# Fitting a nanobody to archaeal ribosomal protein eL31

How does a binder grip a surface crowded with both kinds of charge? This site on eL31, an archaeal protein of the large ribosomal subunit, sets helices rich in lysine, arginine and glutamate beside a strand bearing isoleucine and valine. Any polar group that a binder covers loses water and needs a new partner.

All structures here are computed, and each outcome is a prediction model's rating of the interface rather than a measurement.

Target sequence: MERVYTVPLGRAWNAQGYRRSEKAMTLLKEFTKRHMKPTEIVIDTAVNEAIWARGIYKPPRKIRVKMTRDGEGVVTVTMAEGEG

Starting nanobody: EVQLVESGGGVVQPGGSLRLSCAASGFPFSINTMYWYRQAAGIERELIASISSGGSTRYVDSVKGRFTISRDNSENTMYLQMNSLRAEDTGLYYCTALELISAIGGSLRYREYWGQGTLVTVSS

The two are predicted to dock like this:
Amino acid sequence: MERVYTVPLGRAWNAQGYRRSEKAMTLLKEFTKRHMKPTEIVIDTAVNEAIWARGIYKPPRKIRVKMTRDGEGVVTVTMAEGEG
Amino acid sequence: EVQLVESGGGVVQPGGSLRLSCAASGFPFSINTMYWYRQAAGIERELIASISSGGSTRYVDSVKGRFTISRDNSENTMYLQMNSLRAEDTGLYYCTALELISAIGGSLRYREYWGQGTLVTVSS
């Protein structure tokens, strides 16, 4: 199963500045758990780098990802094409 | 071996309160985000609350203001204080965790663990 989402990460900016990118990762994981019901989550290198690209203080306010769920329930989160 | 053991469920009247506990072992509890899910009969399980390693909490709208998630890292235990309970809160409540098991090459892999659930029944 494959779905494309624009995941809202803007609430991460409510955290202390040095925790913002960590909070953005938390939001991405929570979104994935809610919408894809995974047994495991794999966050691809490109997604991880996109969240941390500007350091710990400046995560993106949203991220467009493709979530692919296999027969084992493993959900892989990759960057969507930049059409969004 | 990872174990998540829920307790504290029971039968309560509407407007009542219950406190759920989740005792964790077999993974580094203090550095991982912990979650509560619930499942009513005939409905898909629902993520209702989370608490980060640093103590940051999040709730779904249906429980905001009524439920409080907390953790005690010295006891490897997470709690859910449930106040102002309603009939629609009836269900099986699960403790879950996401453990980072690999970070090779910047790719992050997390494994999800589930407890057995504790039953909460809110009935008049």

Numbering runs sequentially along each chain, without an antibody scheme. Mutations are always in the binder, whose binding loops are CDR1, CDR2 and CDR3. Each candidate is built on and compared with the reference, the best design so far.

## G106T/Y110R

Problem: What happens when CDR3 takes on both G106T and Y110R?

Solution: The pair is predicted to be strongly deleterious and is dropped. In the reference, binder G106 hydrogen-bonds through its backbone to target N48, while binder Y110 rests against target K29, I41 and I43. The candidate cannot be placed reliably, so neither mutation can be singled out.

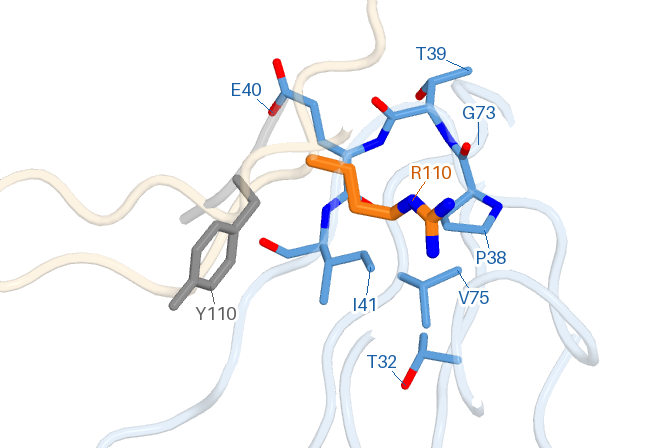
Y110R laid onto the reference pose near target T39, E40 and I41, with the old side chain gray, the new one orange and target residues blue. Dashes in these pictures mark polar contacts in a single prediction; a bond that most other predictions lack is treated as absent in the text.

## S56I

Problem: How does a nonpolar side chain fare in CDR2 with S56I?

Solution: The mutation is predicted to be neutral, and the reference stands. Serine only grazes target K23, whereas isoleucine lies against target R19, E22 and K23. The extra contact brings no clear gain.

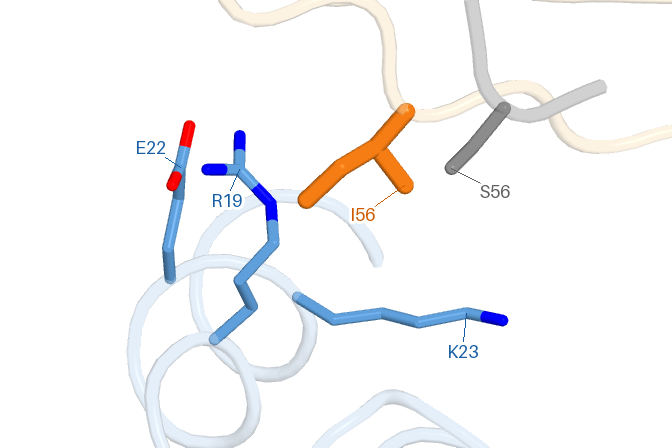
S56I beside target R19, E22 and K23.

## S56I/S107R

Problem: What if S56I comes together with S107R in CDR3?

Solution: This candidate is a better predicted binder and becomes the reference. Binder I56 meets target R19 and K23. Binder R107 keeps serine's backbone hydrogen bond to target T45, adding contact with V42 and a salt bridge to D44. Since S56I alone is neutral, arginine probably drives the gain, though it may need I56 alongside it.

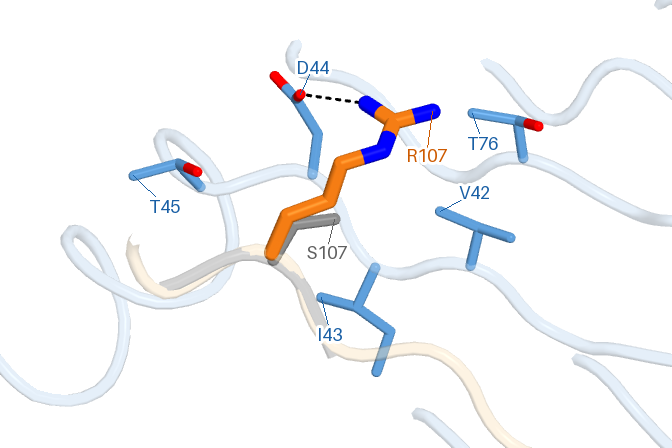
S107R beside target V42, D44 and T45.

## L108K

Problem: How does a positive charge in CDR3, through L108K, affect the complex?

Solution: It is predicted to destabilize the complex and is not kept. The backbone pairing with target I43 survives, but leucine's contacts with target M25 and N48 disappear. A branched hydrocarbon probably suits this spot better than a flexible chain whose charged tip favors water.

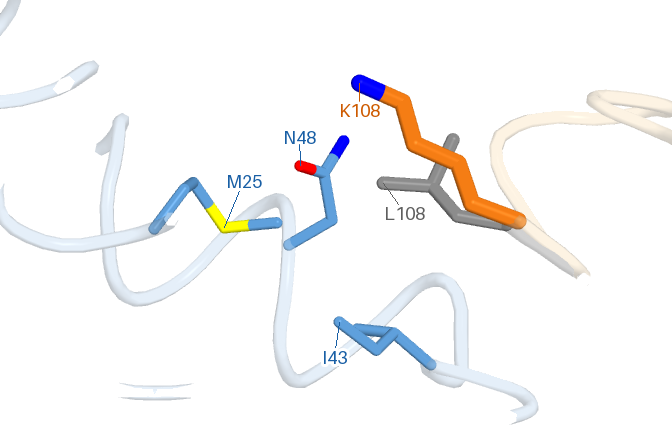
L108K beside target M25, I43 and N48.

## R107W

Problem: What does the large aromatic ring of R107W do in CDR3?

Solution: The result is a far poorer predicted binder, so arginine stays. Tryptophan cannot reproduce the salt bridge to target D44, and its rigid bulk may fit badly near target V42. Both are inferences, since the candidate has no dependable pose.

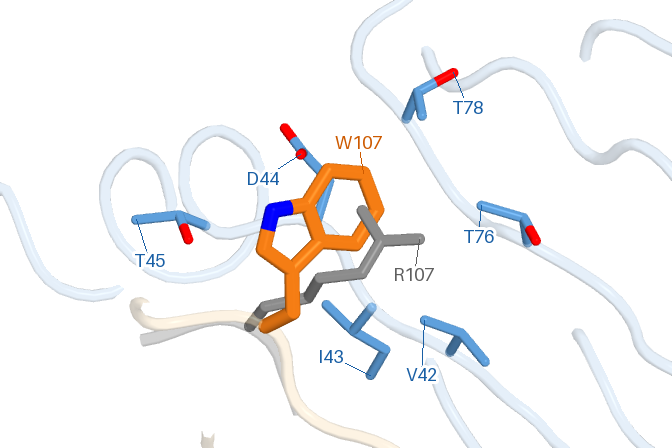
R107W beside target V42, D44, T45 and T76.

## G106A

Problem: What is the effect of adding a methyl group to CDR3 with G106A?

Solution: It is predicted to be deleterious, and glycine remains. Alanine preserves the backbone hydrogen bond to target N48 and adds packing against T45 and N48, so the contacts do not explain the loss. The loop may need glycine's backbone freedom.

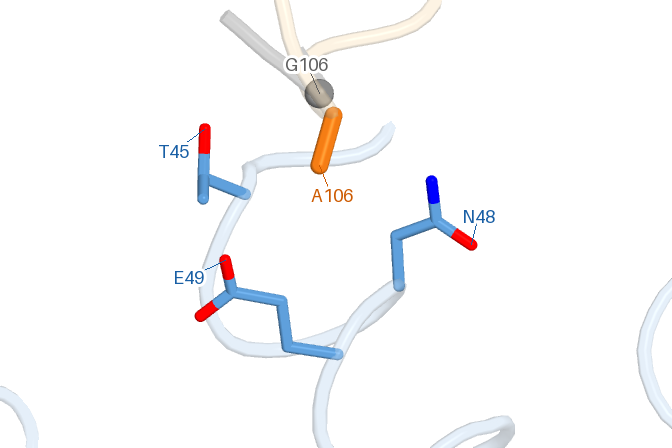
G106A beside target T45, N48 and E49.

## L98K/I101V

Problem: How does CDR3 respond to L98K/I101V?

Solution: The pair is predicted to destabilize the complex greatly and is discarded. In the reference, binder L98 nestles against target K29, K33 and I41, while binder I101 just brushes target E40. No trustworthy pose emerges for the candidate. Repulsion between lysines is plausible, but I101V may also contribute.

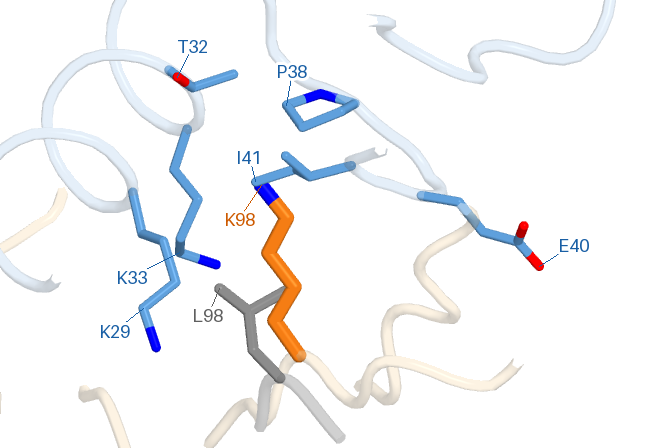
L98K laid onto the reference pose near target K29, K33 and I41.

## L98Q/R107Y

Problem: What follows from an amide and a phenol in CDR3, as L98Q/R107Y?

Solution: This is a poorer predicted binder, leaving the reference unchanged. Binder Q98 hydrogen-bonds to target K29 but gives up leucine's contacts with K33 and I41. Binder Y107 touches target V42 and D44 without the salt bridge or the bond to T45. Binder Y37 and S50 also lose hydrogen bonds to target K33 and E30, respectively. Either mutation could be responsible.

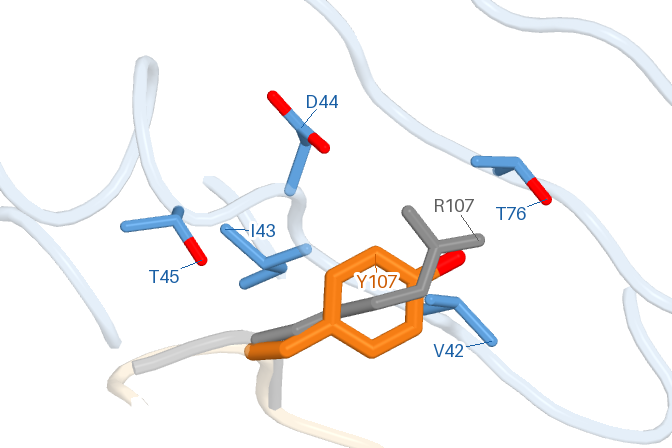
R107Y beside target V42, D44 and T45.

## Y110F

Problem: What happens when Y110F removes a hydroxyl from CDR3?

Solution: The predicted effect is neutral, and tyrosine is retained. Phenylalanine likewise lies against target K29, I41 and I43 and pairs with the I41 backbone, suggesting that the hydroxyl adds little. Elsewhere, binder G54 gains a backbone hydrogen bond to target R19.

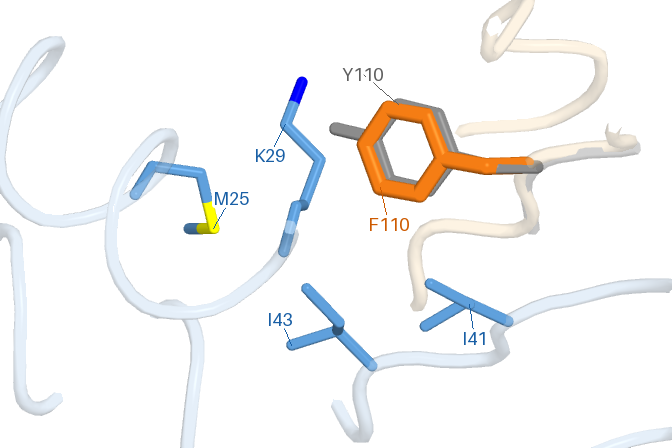
Y110F beside target M25, K29, I41 and I43.

## S50K/R107Y

Problem: How does S50K in CDR2 combine with R107Y in CDR3?

Solution: Together they are predicted to be deleterious, and neither is kept. Binder K50 replaces serine's hydrogen bond to target E30 with a salt bridge, while binder Y107 again lacks arginine's links to target D44 and T45. Binder I56 and R58 also lose contact with target R19 and L27, respectively. R107Y is a recurring suspect, but neither pairing isolates it.

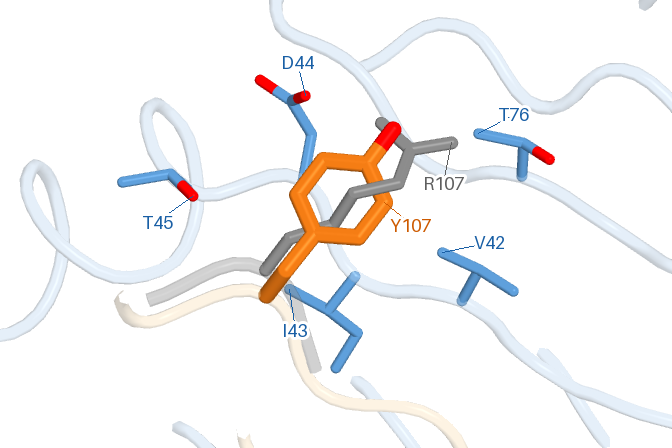
R107Y near target V42, I43, D44 and T45.

## F29G

Problem: What comes of removing an aromatic side chain from CDR1 with F29G?

Solution: The mutation is predicted to stabilize the complex and joins the reference. Neither residue makes steady contact with the target. Elsewhere, binder N32 and G54 gain hydrogen bonds to target K29 and R19, respectively, while binder Y37 loses its bond to target K33. The benefit is probably indirect, with glycine letting the loops settle differently.

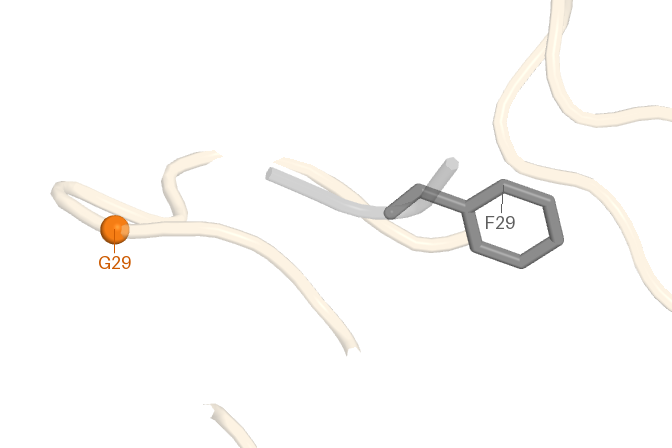
F29G with the old binder laid onto the new pose and no target residue near enough to draw.

## R107P/L108G

Problem: How do the neighboring CDR3 mutations R107P/L108G fare?

Solution: They give a much poorer predicted binder and are set aside. In the reference, this stretch bonds to target I43, D44 and T45 and rests on V42 and N48. The candidate's placement is uncertain. Proline lacks a backbone NH and arginine's charge, and glycine lacks leucine's bulk, so either could loosen the loop's hold.

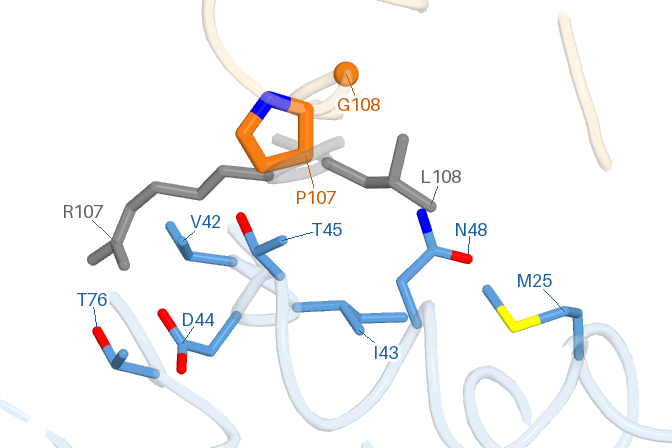
R107P/L108G laid onto the reference pose near target V42, I43, D44, T45 and N48.

## G55K

Problem: What does a long, charged side chain do in CDR2 with G55K?

Solution: Predicted binding is about the same, so glycine stays. Both residues only skim target R19, suggesting that lysine can remain in solvent. Binder T96 loses its hydrogen bond to target K33 without evident cost.

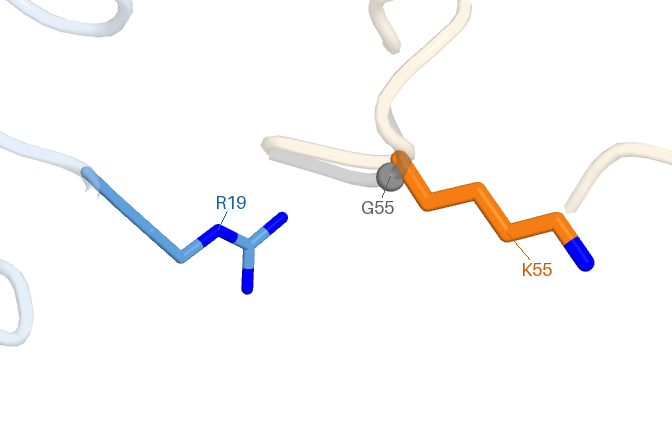
G55K beside target R19.

## L98D

Problem: What if L98D places a negative charge in CDR3?

Solution: It is predicted to be neutral and is not adopted. Aspartate trades leucine's packing against target K29 and I41 for a salt bridge to K29. Among other shifts, binder D61 pairs with target R11, and binder Y110 loses packing against target I41. The new charge pairs may offset the lost nonpolar contact.

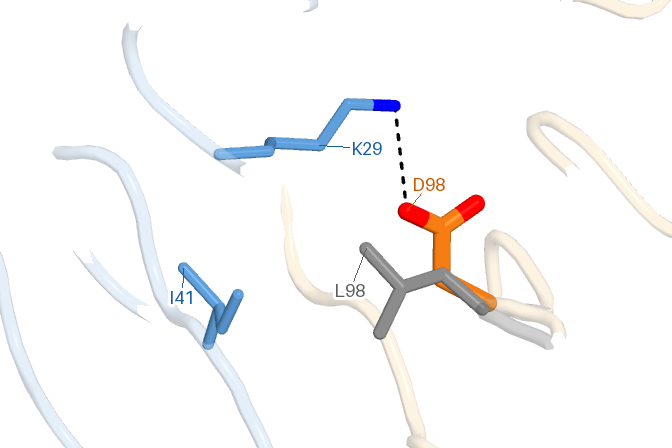
L98D beside target K29 and I41.

## R58I

Problem: How does exchanging charge for hydrocarbon in CDR2, with R58I, turn out?

Solution: It is predicted to be strongly beneficial and enters the reference. Arginine forms a salt bridge with target E30 but sits near the positive target R11. Isoleucine keeps the packing against target L27 and E30 and extends it to K23 and T26. Relief of repulsion and a broader nonpolar fit probably outweigh the lost bridge.

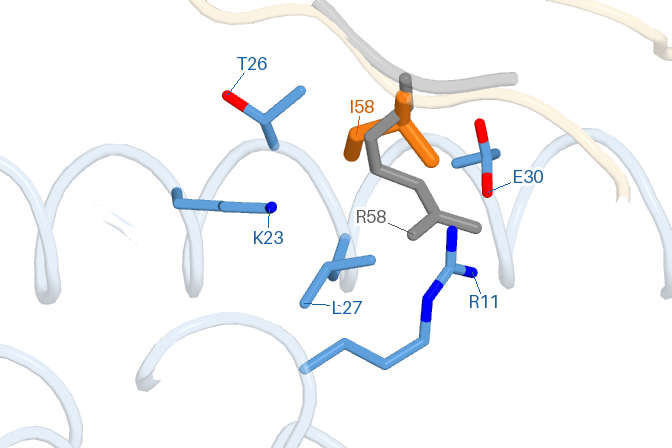
R58I beside target R11, K23, T26, L27 and E30.

## S50Y

Problem: What happens when S50Y puts a CDR2 hydroxyl on an aromatic ring?

Solution: The mutation is predicted to destabilize the complex severely, so serine remains. Tyrosine leans on target T26 and E30 but loses serine's hydrogen bond to E30. Binder I58 loses contact with those same residues, and binder T33 no longer bonds to target K29. The ring appears to crowd out its neighbors.

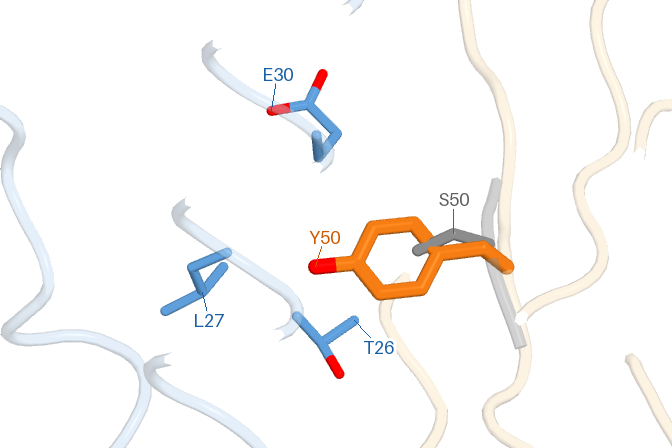
S50Y beside target T26, L27 and E30.

## F29G/S56I/S107R/R58I

The best design overall carries these four mutations. It is a far better predicted binder than the start, with a confidently modelled interface.

Final sequence: EVQLVESGGGVVQPGGSLRLSCAASGFPGSINTMYWYRQAAGIERELIASISSGGITIYVDSVKGRFTISRDNSENTMYLQMNSLRAEDTGLYYCTALELISAIGGRLRYREYWGQGTLVTVSS

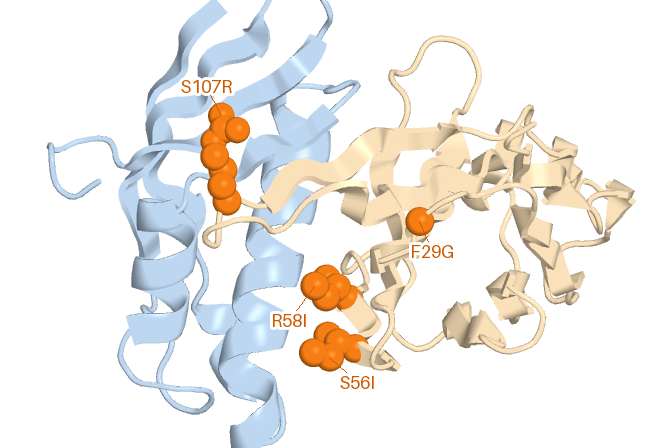
The whole final complex, with the target pale blue, the binder pale orange and side chains that differ from the start as orange spheres.

## What this target wants from a binder

The predictions favor a CDR3 that runs along the target strand, with binder L108, Y110 and E112 pairing backbone to backbone with target I43, I41 and T39. Salt bridges join binder R109 and R111 to target E40, and binder E112 to target K33. Within this loop, the preferred residues are glycine at 106, leucine at 108, an aromatic ring at 110 and arginine at 107, although its bridge to target D44 is absent from the final model. Position 98 accepts leucine or aspartate.

Against the helices, the predictions favor nonpolar isoleucine at binder 58 and a small hydrogen-bonding serine at 50. Binder positions 55 and 56 appear more tolerant, and glycine at 29 seems to help indirectly. They argue against bulk at binder 50, tryptophan at 107, and positive charge at 58, 108 and possibly 98.